Side-chain changes in an antibody Fv modelled against a DUF2283 domain-containing protein

The starting design was an antibody Fv whose heavy chain (HC) and light chain (LC) both lay against the strands and adjoining loops of a DUF2283 domain-containing protein. All structures, and all changes in binding, were computed rather than measured.

Target sequence: MEISYDKDADALYIEFRKGTFARNKKLDDHTIFDLDSDGNLLGIELLNVSRRIPRDSISKVSVRNISLVTEN

Starting design: VH: QVQLQESGPGLVAPSQSLSITCTVSGFSLKYYFVNWVRQPPGKGLEWLGMIANDGTTHYNSALKSRLSISKDNSKSQVFLKMNSLHTDDTARYYCARGRPAPRAYWGQGTTLTVSS VL: DIVLTQSPASLSASVGETVTITCRASGNIDDILAWYQQKQGKSPQLLVYYGDNLADGVPSRFSGSGSGTQYSLKINSLQPDDFGSYYCQHEFEVPYTFGGGTKLEIK

The two are predicted to dock like this:
């Protein structure tokens, strides 16, 4: 999963997986889903991010209740 | 700063092939789609196709058999190839940054003339 | 393929007037529609994206509206710099398409 911020567009992109893009779905004025032909979610586009999400929240990501790291 | 610049042959004979290069800067082709668009003299814009961040391509349905789009992420270049040129392919050819960014940036375009 | 039908194809108006250009899609495009302005000899410039989001640096006298298959670009209080050609484009699904364009001329 990759998260990128485009400063010029004030847009955040969350890419969940690689896949063949087929269509979009607009949830609201500032949230767009990227879908493949089967309707699987490839990513999420977020707009007007600087007015809605604090910078510190974007730069700090925590993952909980998922086994993403090796346990000792 | 986001920039795109097209370069091509300018003049090509009918039945030959077109090759245009889009050189980009200020963003990575690893994360962005690039669209190709053309505009015949005095006419509207026509979408030709695009290459996704992962290299997957999509084409205008009417031109699909003659078009090929590829890229080199390390050189920041996108390539448009069109075979079997006709005089109707005379147009200004643009590349434009696409998804996931909502803000499209366009190159200046390069003129192709298809003439004997 | 989704076809975008713009109307009118050409329009004459005076400075200070308000004009509306329409774009009709042959199927639902879920507001994934952009409006471009093109001055003669120049590259297209984005005005509105995703139906009603104004691009940075675009004057607030421009506005987009619509949903589903019907979309409009409204230009309030026309300025001399607003004359040129206007295009709608969808990016709802591949292949993408443009409308046929609207030429806005000074009266």
């Amino acid at each position: 999963m990759e998260i990128s911020y485009d400063k010029d567009a004030d847009a955040l992109y969350i890419e969940f997986r690689k896949g063949t893009f087929a269509r979009n779905k607009k949830l609201d004025d500032h949230t767009i889903f990227d879908l493949d032909s089967d309707g699987n979610l490839l990513g999420i586009e977020l707009l007007n991010v600087s007015r809605r999400i604090p910078r510190d929240s974007i730069s700090k990501v925590s993952v909980r209740n998922i086994s993403l790291v090796t346990e000792n | 700063q986001v920039q795109l610049q097209e370069s091509g042959p300018g003049l090509v004979a009918p039945s030959q092939s077109l090759s245009i290069t889009c050189t980009v800067s200020g963003f990575s082709l690893k994360y962005y789609f690039v669209n190709w668009v053309r505009q015949p003299p005095g006419k509207g814009l026509e979408w030709l196709g695009m290459i996704a961040n992962d290299g997957t391509t999509h084409y205008n349905s009417a031109l699909k058999s003659r078009l090929s789009i590829s890229k080199d992420n390390s050189k920041s270049q996108v390539f448009l190839k069109m075979n079997s040129l006709h005089t109707d392919d005379t147009a200004r050819y643009y590349c434009a940054r696409g998804r996931p960014a909502p803000r499209a940036y366009w190159g200046q375009g390069t003129t192709l003339t298809v003439s004997s | 393929d989704i076809v975008l039908t713009q109307s009118p194809a050409s329009l004459s108006a005076s400075v200070g007037e308000t004009v509306t250009i329409t774009c009709r899609a042959s199927g639902n495009i879920d507001d994934i529609l952009a409006w471009y302005q093109q001055k003669q000899g120049k590259s297209p410039q984005l005005l509105v994206y995703y139906g009603d989001n104004l691009a940075d640096g675009v004057p607030s006298r421009f506005s987009g509206s619509g949903s589903g298959t019907q979309y409009s670009l409204k230009i309030n209080s026309l300025q001399p710099d607003d004359f040129g050609s206007y295009y709608c484009q969808h990016e709802f699904e591949v292949p993408y398409t443009f409308g046929g364009g609207t030429k806005l001329e000074i009266k």

Numbering is sequential along each chain, and residues without an HC or LC label belong to the target. HC Phe33, HC Met50, LC Val94 and LC Tyr96 gathered around Phe21, while the third LC loop formed backbone hydrogen bonds with Ala22 and Asn24. HC Arg99 made salt bridges with Asp34 and Glu45, and LC Tyr50 rested against Ile32 and Leu47. Each mutant was built from, and compared with, the best design so far, called the incumbent.

The first mutant, HC P100F, gave a predicted gain in binding. The proline had packed against Tyr13 and Glu45, whereas the phenylalanine reached Ala11, Glu45 and Leu47. Covering these nonpolar neighbours with a broad ring probably outweighed the loss of a salt bridge between HC Arg97 and Asp6. This mutant became the incumbent.

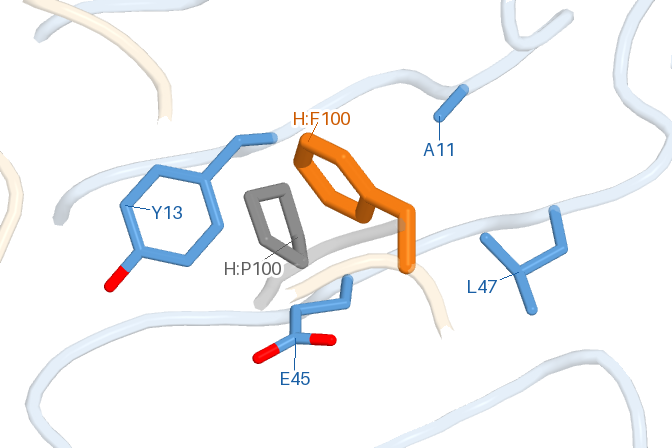
HC P100F near target Ala11, Tyr13, Glu45 and Leu47, with the old binder laid onto the new pose; the old side chain is gray, the new one orange and target residues blue. In every panel, a dashed line is a polar contact in that particular model; the text follows the consensus of the predictions, so the two can differ.

HC F100Y left predicted affinity essentially unchanged. Tyrosine kept the phenylalanine's contacts and added Ala9, but HC Arg99 lost its salt bridge to Glu45. The hydroxyl appeared to be tolerated without net benefit, and phenylalanine stayed.

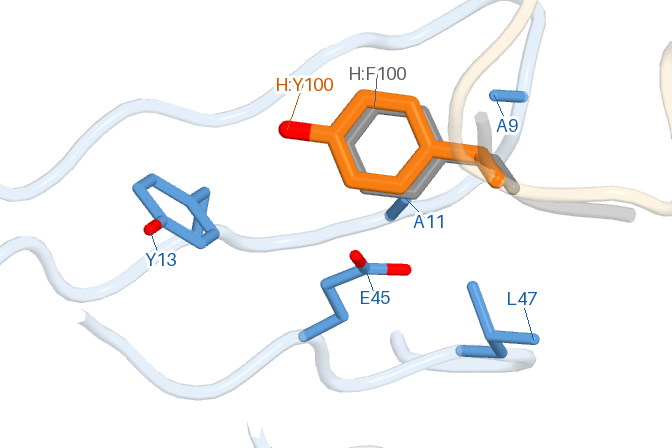
HC F100Y with target Ala9, Ala11, Tyr13, Glu45 and Leu47.

HC Y31R/R99W with LC Y50K produced a large predicted loss, and the complex could not be modelled reliably. The original residues had supplied, respectively, packing on Ser4, salt bridges to Asp34 and Glu45, and packing on Lys26, Asp29 and Ile32. Tryptophan cannot replace the arginine's charge, although this mutant did not separate that effect from the others.

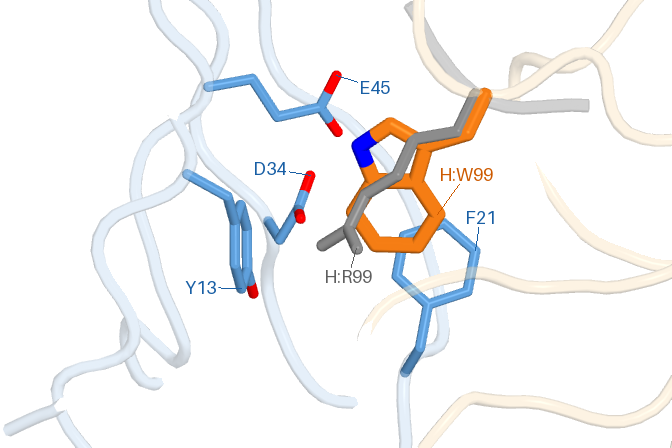
HC R99W with target Tyr13, Phe21, Asp34 and Glu45.

HC M50Q/D54E with LC Y50I was predicted to bind more weakly. The polar glutamine only grazed Phe21, against which methionine had packed, and the glutamate remained as peripheral as the aspartate. The isoleucine kept Lys26 and Ile32 but missed Asp29, which also lost its hydrogen bond from LC Asn53. Poorer packing in either chain could have been responsible.

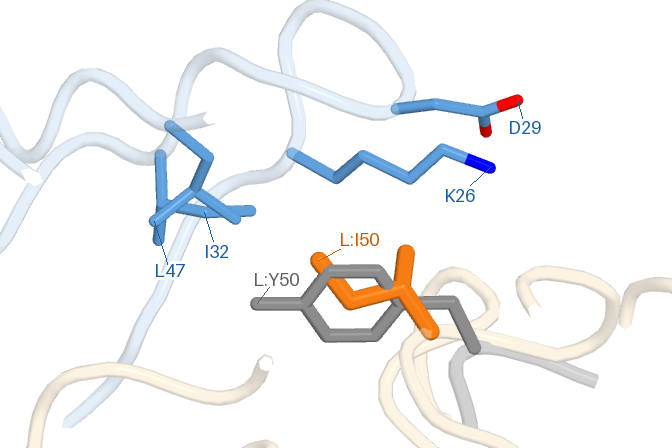
LC Y50I with target Lys26, Asp29, Ile32 and Leu47.

Predicted affinity was lower for HC F100L. Leucine still met Ala11 and Glu45 but fell short of Leu47, and LC contacts with Asp29 disappeared. Salt bridges regained at Asp6 and Lys26 did not compensate. Since phenylalanine and tyrosine both reached Leu47, the position seemed to need the span of an aromatic ring as well as hydrophobicity.

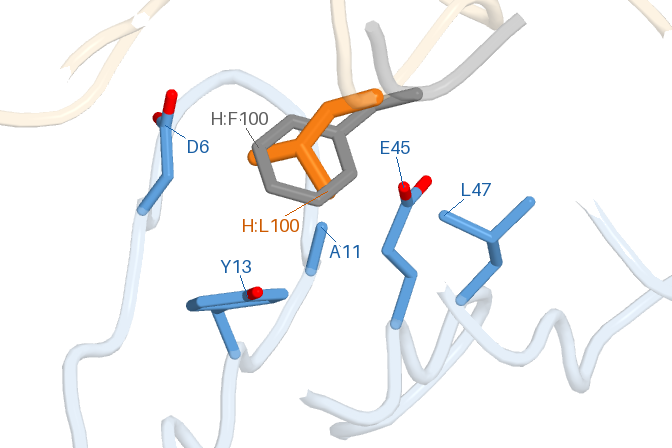
HC F100L with target Asp6, Ala11, Tyr13, Glu45 and Leu47.

HC Y32W with LC Y50K/N53G was expected to be a far weaker binder and yielded no dependable structure. The changes removed the side chains that had hydrogen-bonded to Asp6 and Asp29, along with the ring lying on Lys26 and Ile32. A lysine near Lys26 might be repelled, but LC Y50K was never tested alone.

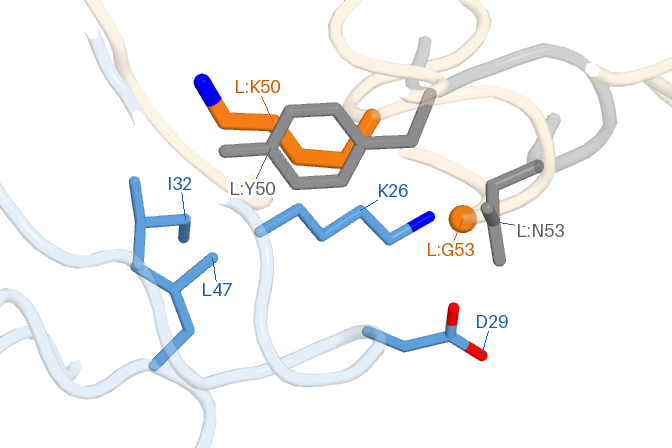
LC Y50K/N53G with target Lys26, Asp29, Ile32 and Leu47.

LC I32F brought a predicted loss. The isoleucine had packed on Asn24 and Lys26, and phenylalanine extended this to Lys25 and the target's Ile32. However, LC Asp30 lost its hydrogen bond to the Lys26 backbone, suggesting that the bulkier ring disturbed the fit of its own loop.

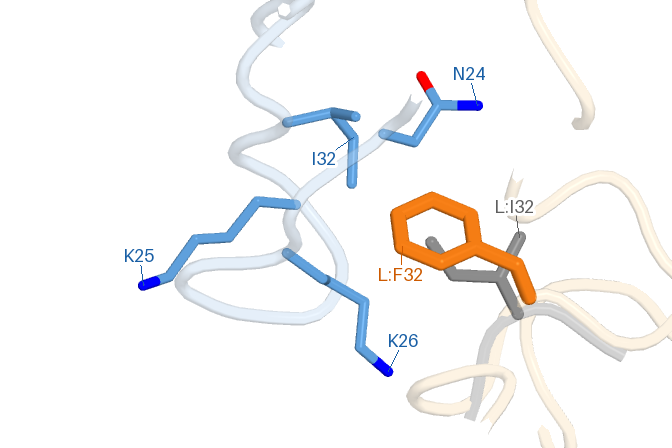
LC I32F with target Asn24, Lys25, Lys26 and Ile32.

The LC F92N mutant also had lower predicted affinity. Its backbone hydrogen bond to Asn24 survived, but the ring's packing on Arg23 was gone. Bonds from LC Glu91 to Asn24 and from LC Asp30 to Lys26 were lost too, as was LC Val94 packing on Phe21. The ring may therefore have helped seat the surrounding loops.

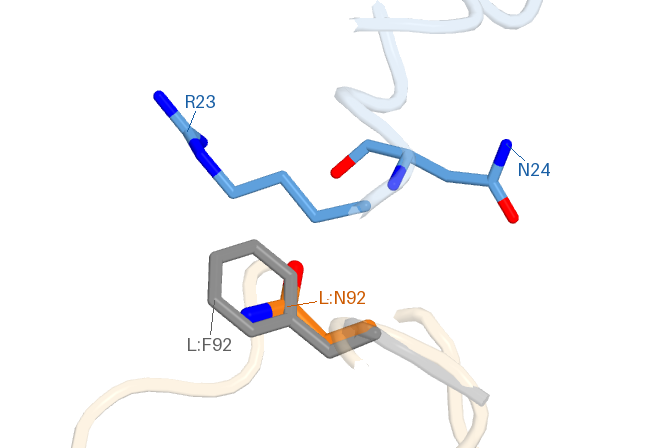
LC F92N with target Arg23 and Asn24.

HC G26F/Y32W with LC I32F was predicted to bind more weakly than the incumbent. HC Phe26 merely brushed Asp8, where glycine had made no lasting contact, and HC Trp32 packed on Ala9 in place of the tyrosine's hydrogen bond to Asp6. LC Phe32 again added Lys25, and the LC Asp30 bond to Lys26 was again missing. Because LC I32F had been unfavourable alone, the cost of the HC changes remained uncertain.

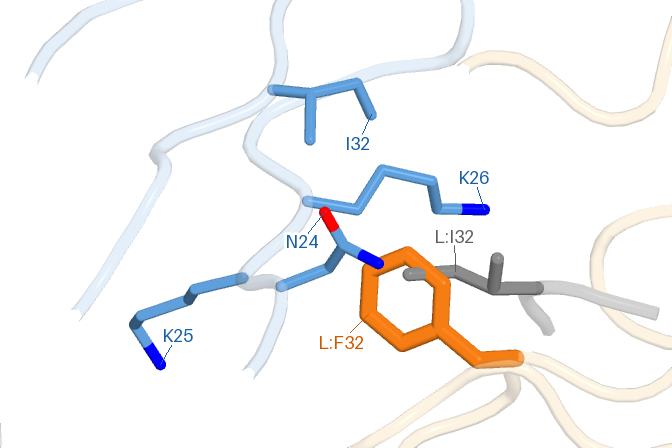
LC I32F with target Asn24, Lys25, Lys26 and Ile32.

With HC Y31F, predicted affinity was higher. Both rings packed on Ser4, and the only new contact lay elsewhere, between LC Phe92 and Asn24. Dropping a hydroxyl may have eased burial of the ring, but the contacts offered no clear explanation. The change was carried forward alongside HC P100F.

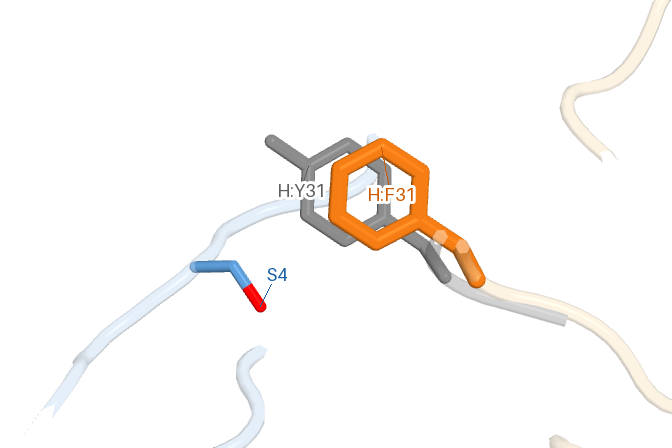
HC Y31F with target Ser4.

LC Y96H resulted in a predicted loss. The tyrosine had made only glancing contact with Phe21 and Asn24, and histidine made no consistent contact. HC Met50 also stopped packing on Phe21, so the larger ring may have supported that site indirectly.

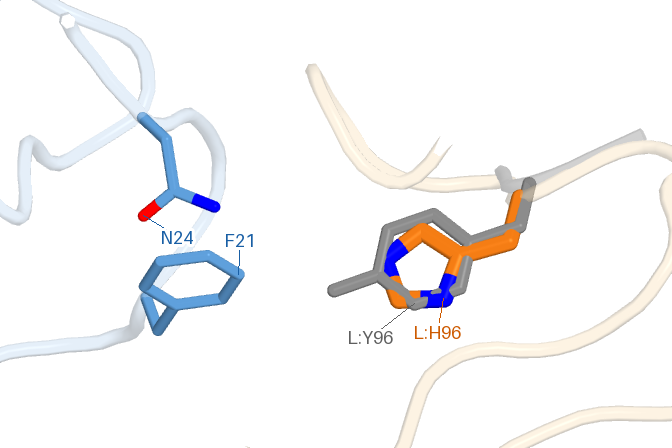
LC Y96H with target Phe21 and Asn24.

HC R99S was predicted to bind far more weakly, and no reliable binding arrangement emerged. In the incumbent, the arginine packed on Tyr13 and formed a salt bridge with Asp34, and serine has neither the length nor the charge to do so. This single change pointed to the arginine as an anchor, consistent with the earlier mutant containing HC R99W.

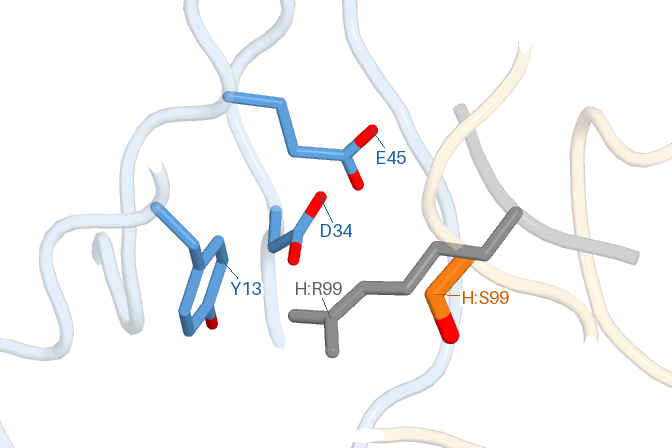
HC R99S with target Tyr13, Asp34 and Glu45.

HC T56D with LC I32L/F92Y was expected to be a stronger binder. The aspartate packed on and hydrogen-bonded to Thr20, which the threonine had scarcely reached. LC Leu32 preserved the contacts with Asn24 and Lys26, while LC Tyr92 kept Arg23 and the backbone bond to Asn24 but no longer packed on the latter. HC Phe31 also gained Ala11 and Leu12. The new hydrogen bond was a plausible contributor, though no change was isolated, and all three entered the incumbent.

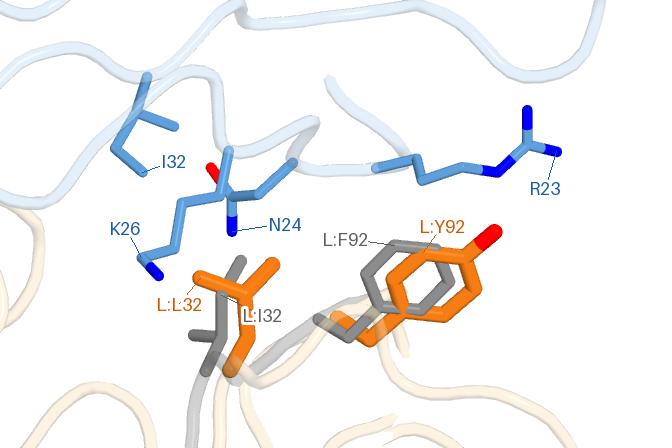
LC F92Y/I32L with target Arg23, Asn24, Lys26 and Ile32.

A large predicted loss followed HC F33V/P102V with LC L32W, for which the pose was too uncertain to interpret. The replaced residues had packed on Phe21, on Leu47, and on Asn24 and Lys26, respectively. Less cover for Phe21, a looser HC loop without its proline, or crowding by tryptophan could each have contributed.

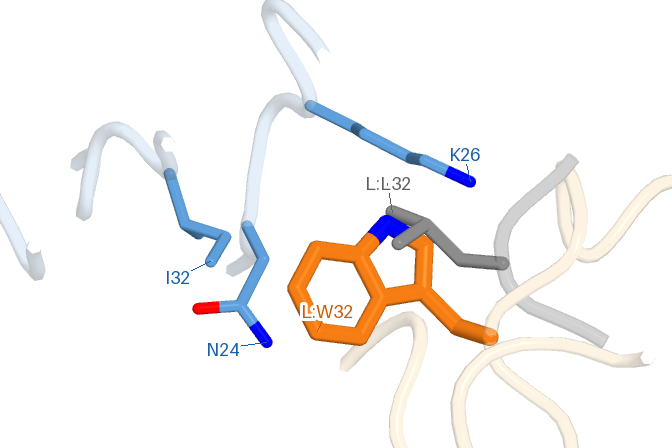
LC L32W with target Asn24, Lys26 and Ile32.

HC D54N made no appreciable difference to predicted binding. Asparagine formed a hydrogen bond to the backbone of Gly19, which aspartate had only skimmed. A bond at the edge of an interface competes with water and may be worth little. The incumbent was retained.

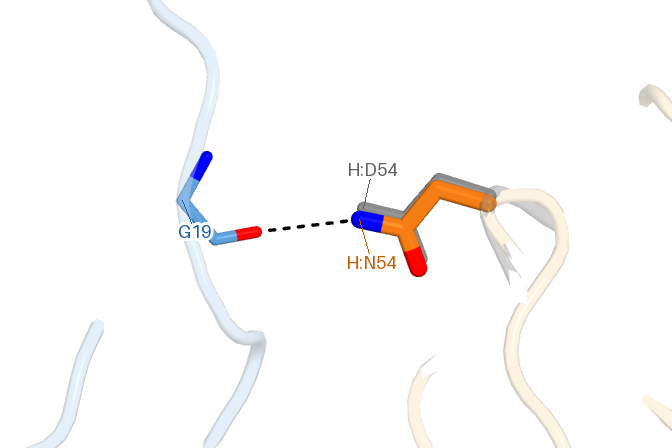
HC D54N with target Gly19.

The best design overall thus carried HC Y31F/T56D/P100F and LC I32L/F92Y. It was predicted to bind much more tightly than the starting design, although its modelled interface was only moderately certain.

Final design: VH: QVQLQESGPGLVAPSQSLSITCTVSGFSLKFYFVNWVRQPPGKGLEWLGMIANDGDTHYNSALKSRLSISKDNSKSQVFLKMNSLHTDDTARYYCARGRFAPRAYWGQGTTLTVSS VL: DIVLTQSPASLSASVGETVTITCRASGNIDDLLAWYQQKQGKSPQLLVYYGDNLADGVPSRFSGSGSGTQYSLKINSLQPDDFGSYYCQHEYEVPYTFGGGTKLEIK

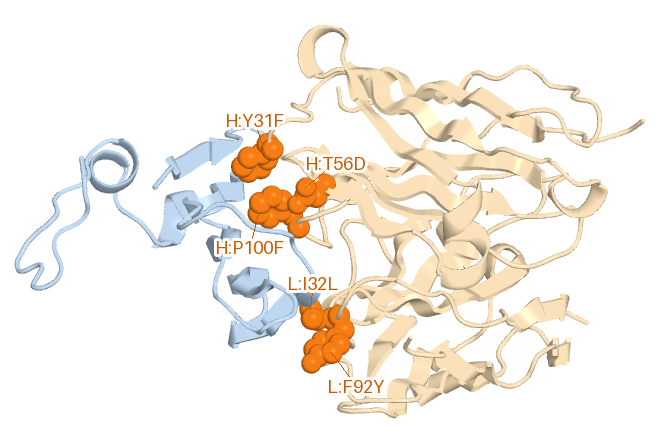
The whole final complex, with the target pale blue, the binder pale orange and side chains that differ from the start as orange spheres.

For this target, the predictions favoured a long, positively charged arginine at HC 99, lying against Tyr13 and paired with Asp34 and Glu45. Beside it, they favoured an aromatic ring at HC 100 spanning Ala11 and Leu47, and phenylalanine at HC 31 near Ser4, Ala11 and Leu12. In the LC, they favoured an aliphatic residue at 32 against Asn24 and Lys26, an aromatic one at 92 against Arg23, and tyrosine at 96 near Phe21. Evidence from combined changes alone supported nonpolar cover of Phe21 by HC Phe33 and HC Met50, hydrogen bonds from HC Tyr32 to Asp6 and HC Asp56 to Thr20, and LC Tyr50 over Lys26 and Ile32. The changes to avoid were removing the anchoring arginine, shrinking the rings at HC 100, LC 92 or LC 96, and adding aromatic bulk at LC 32.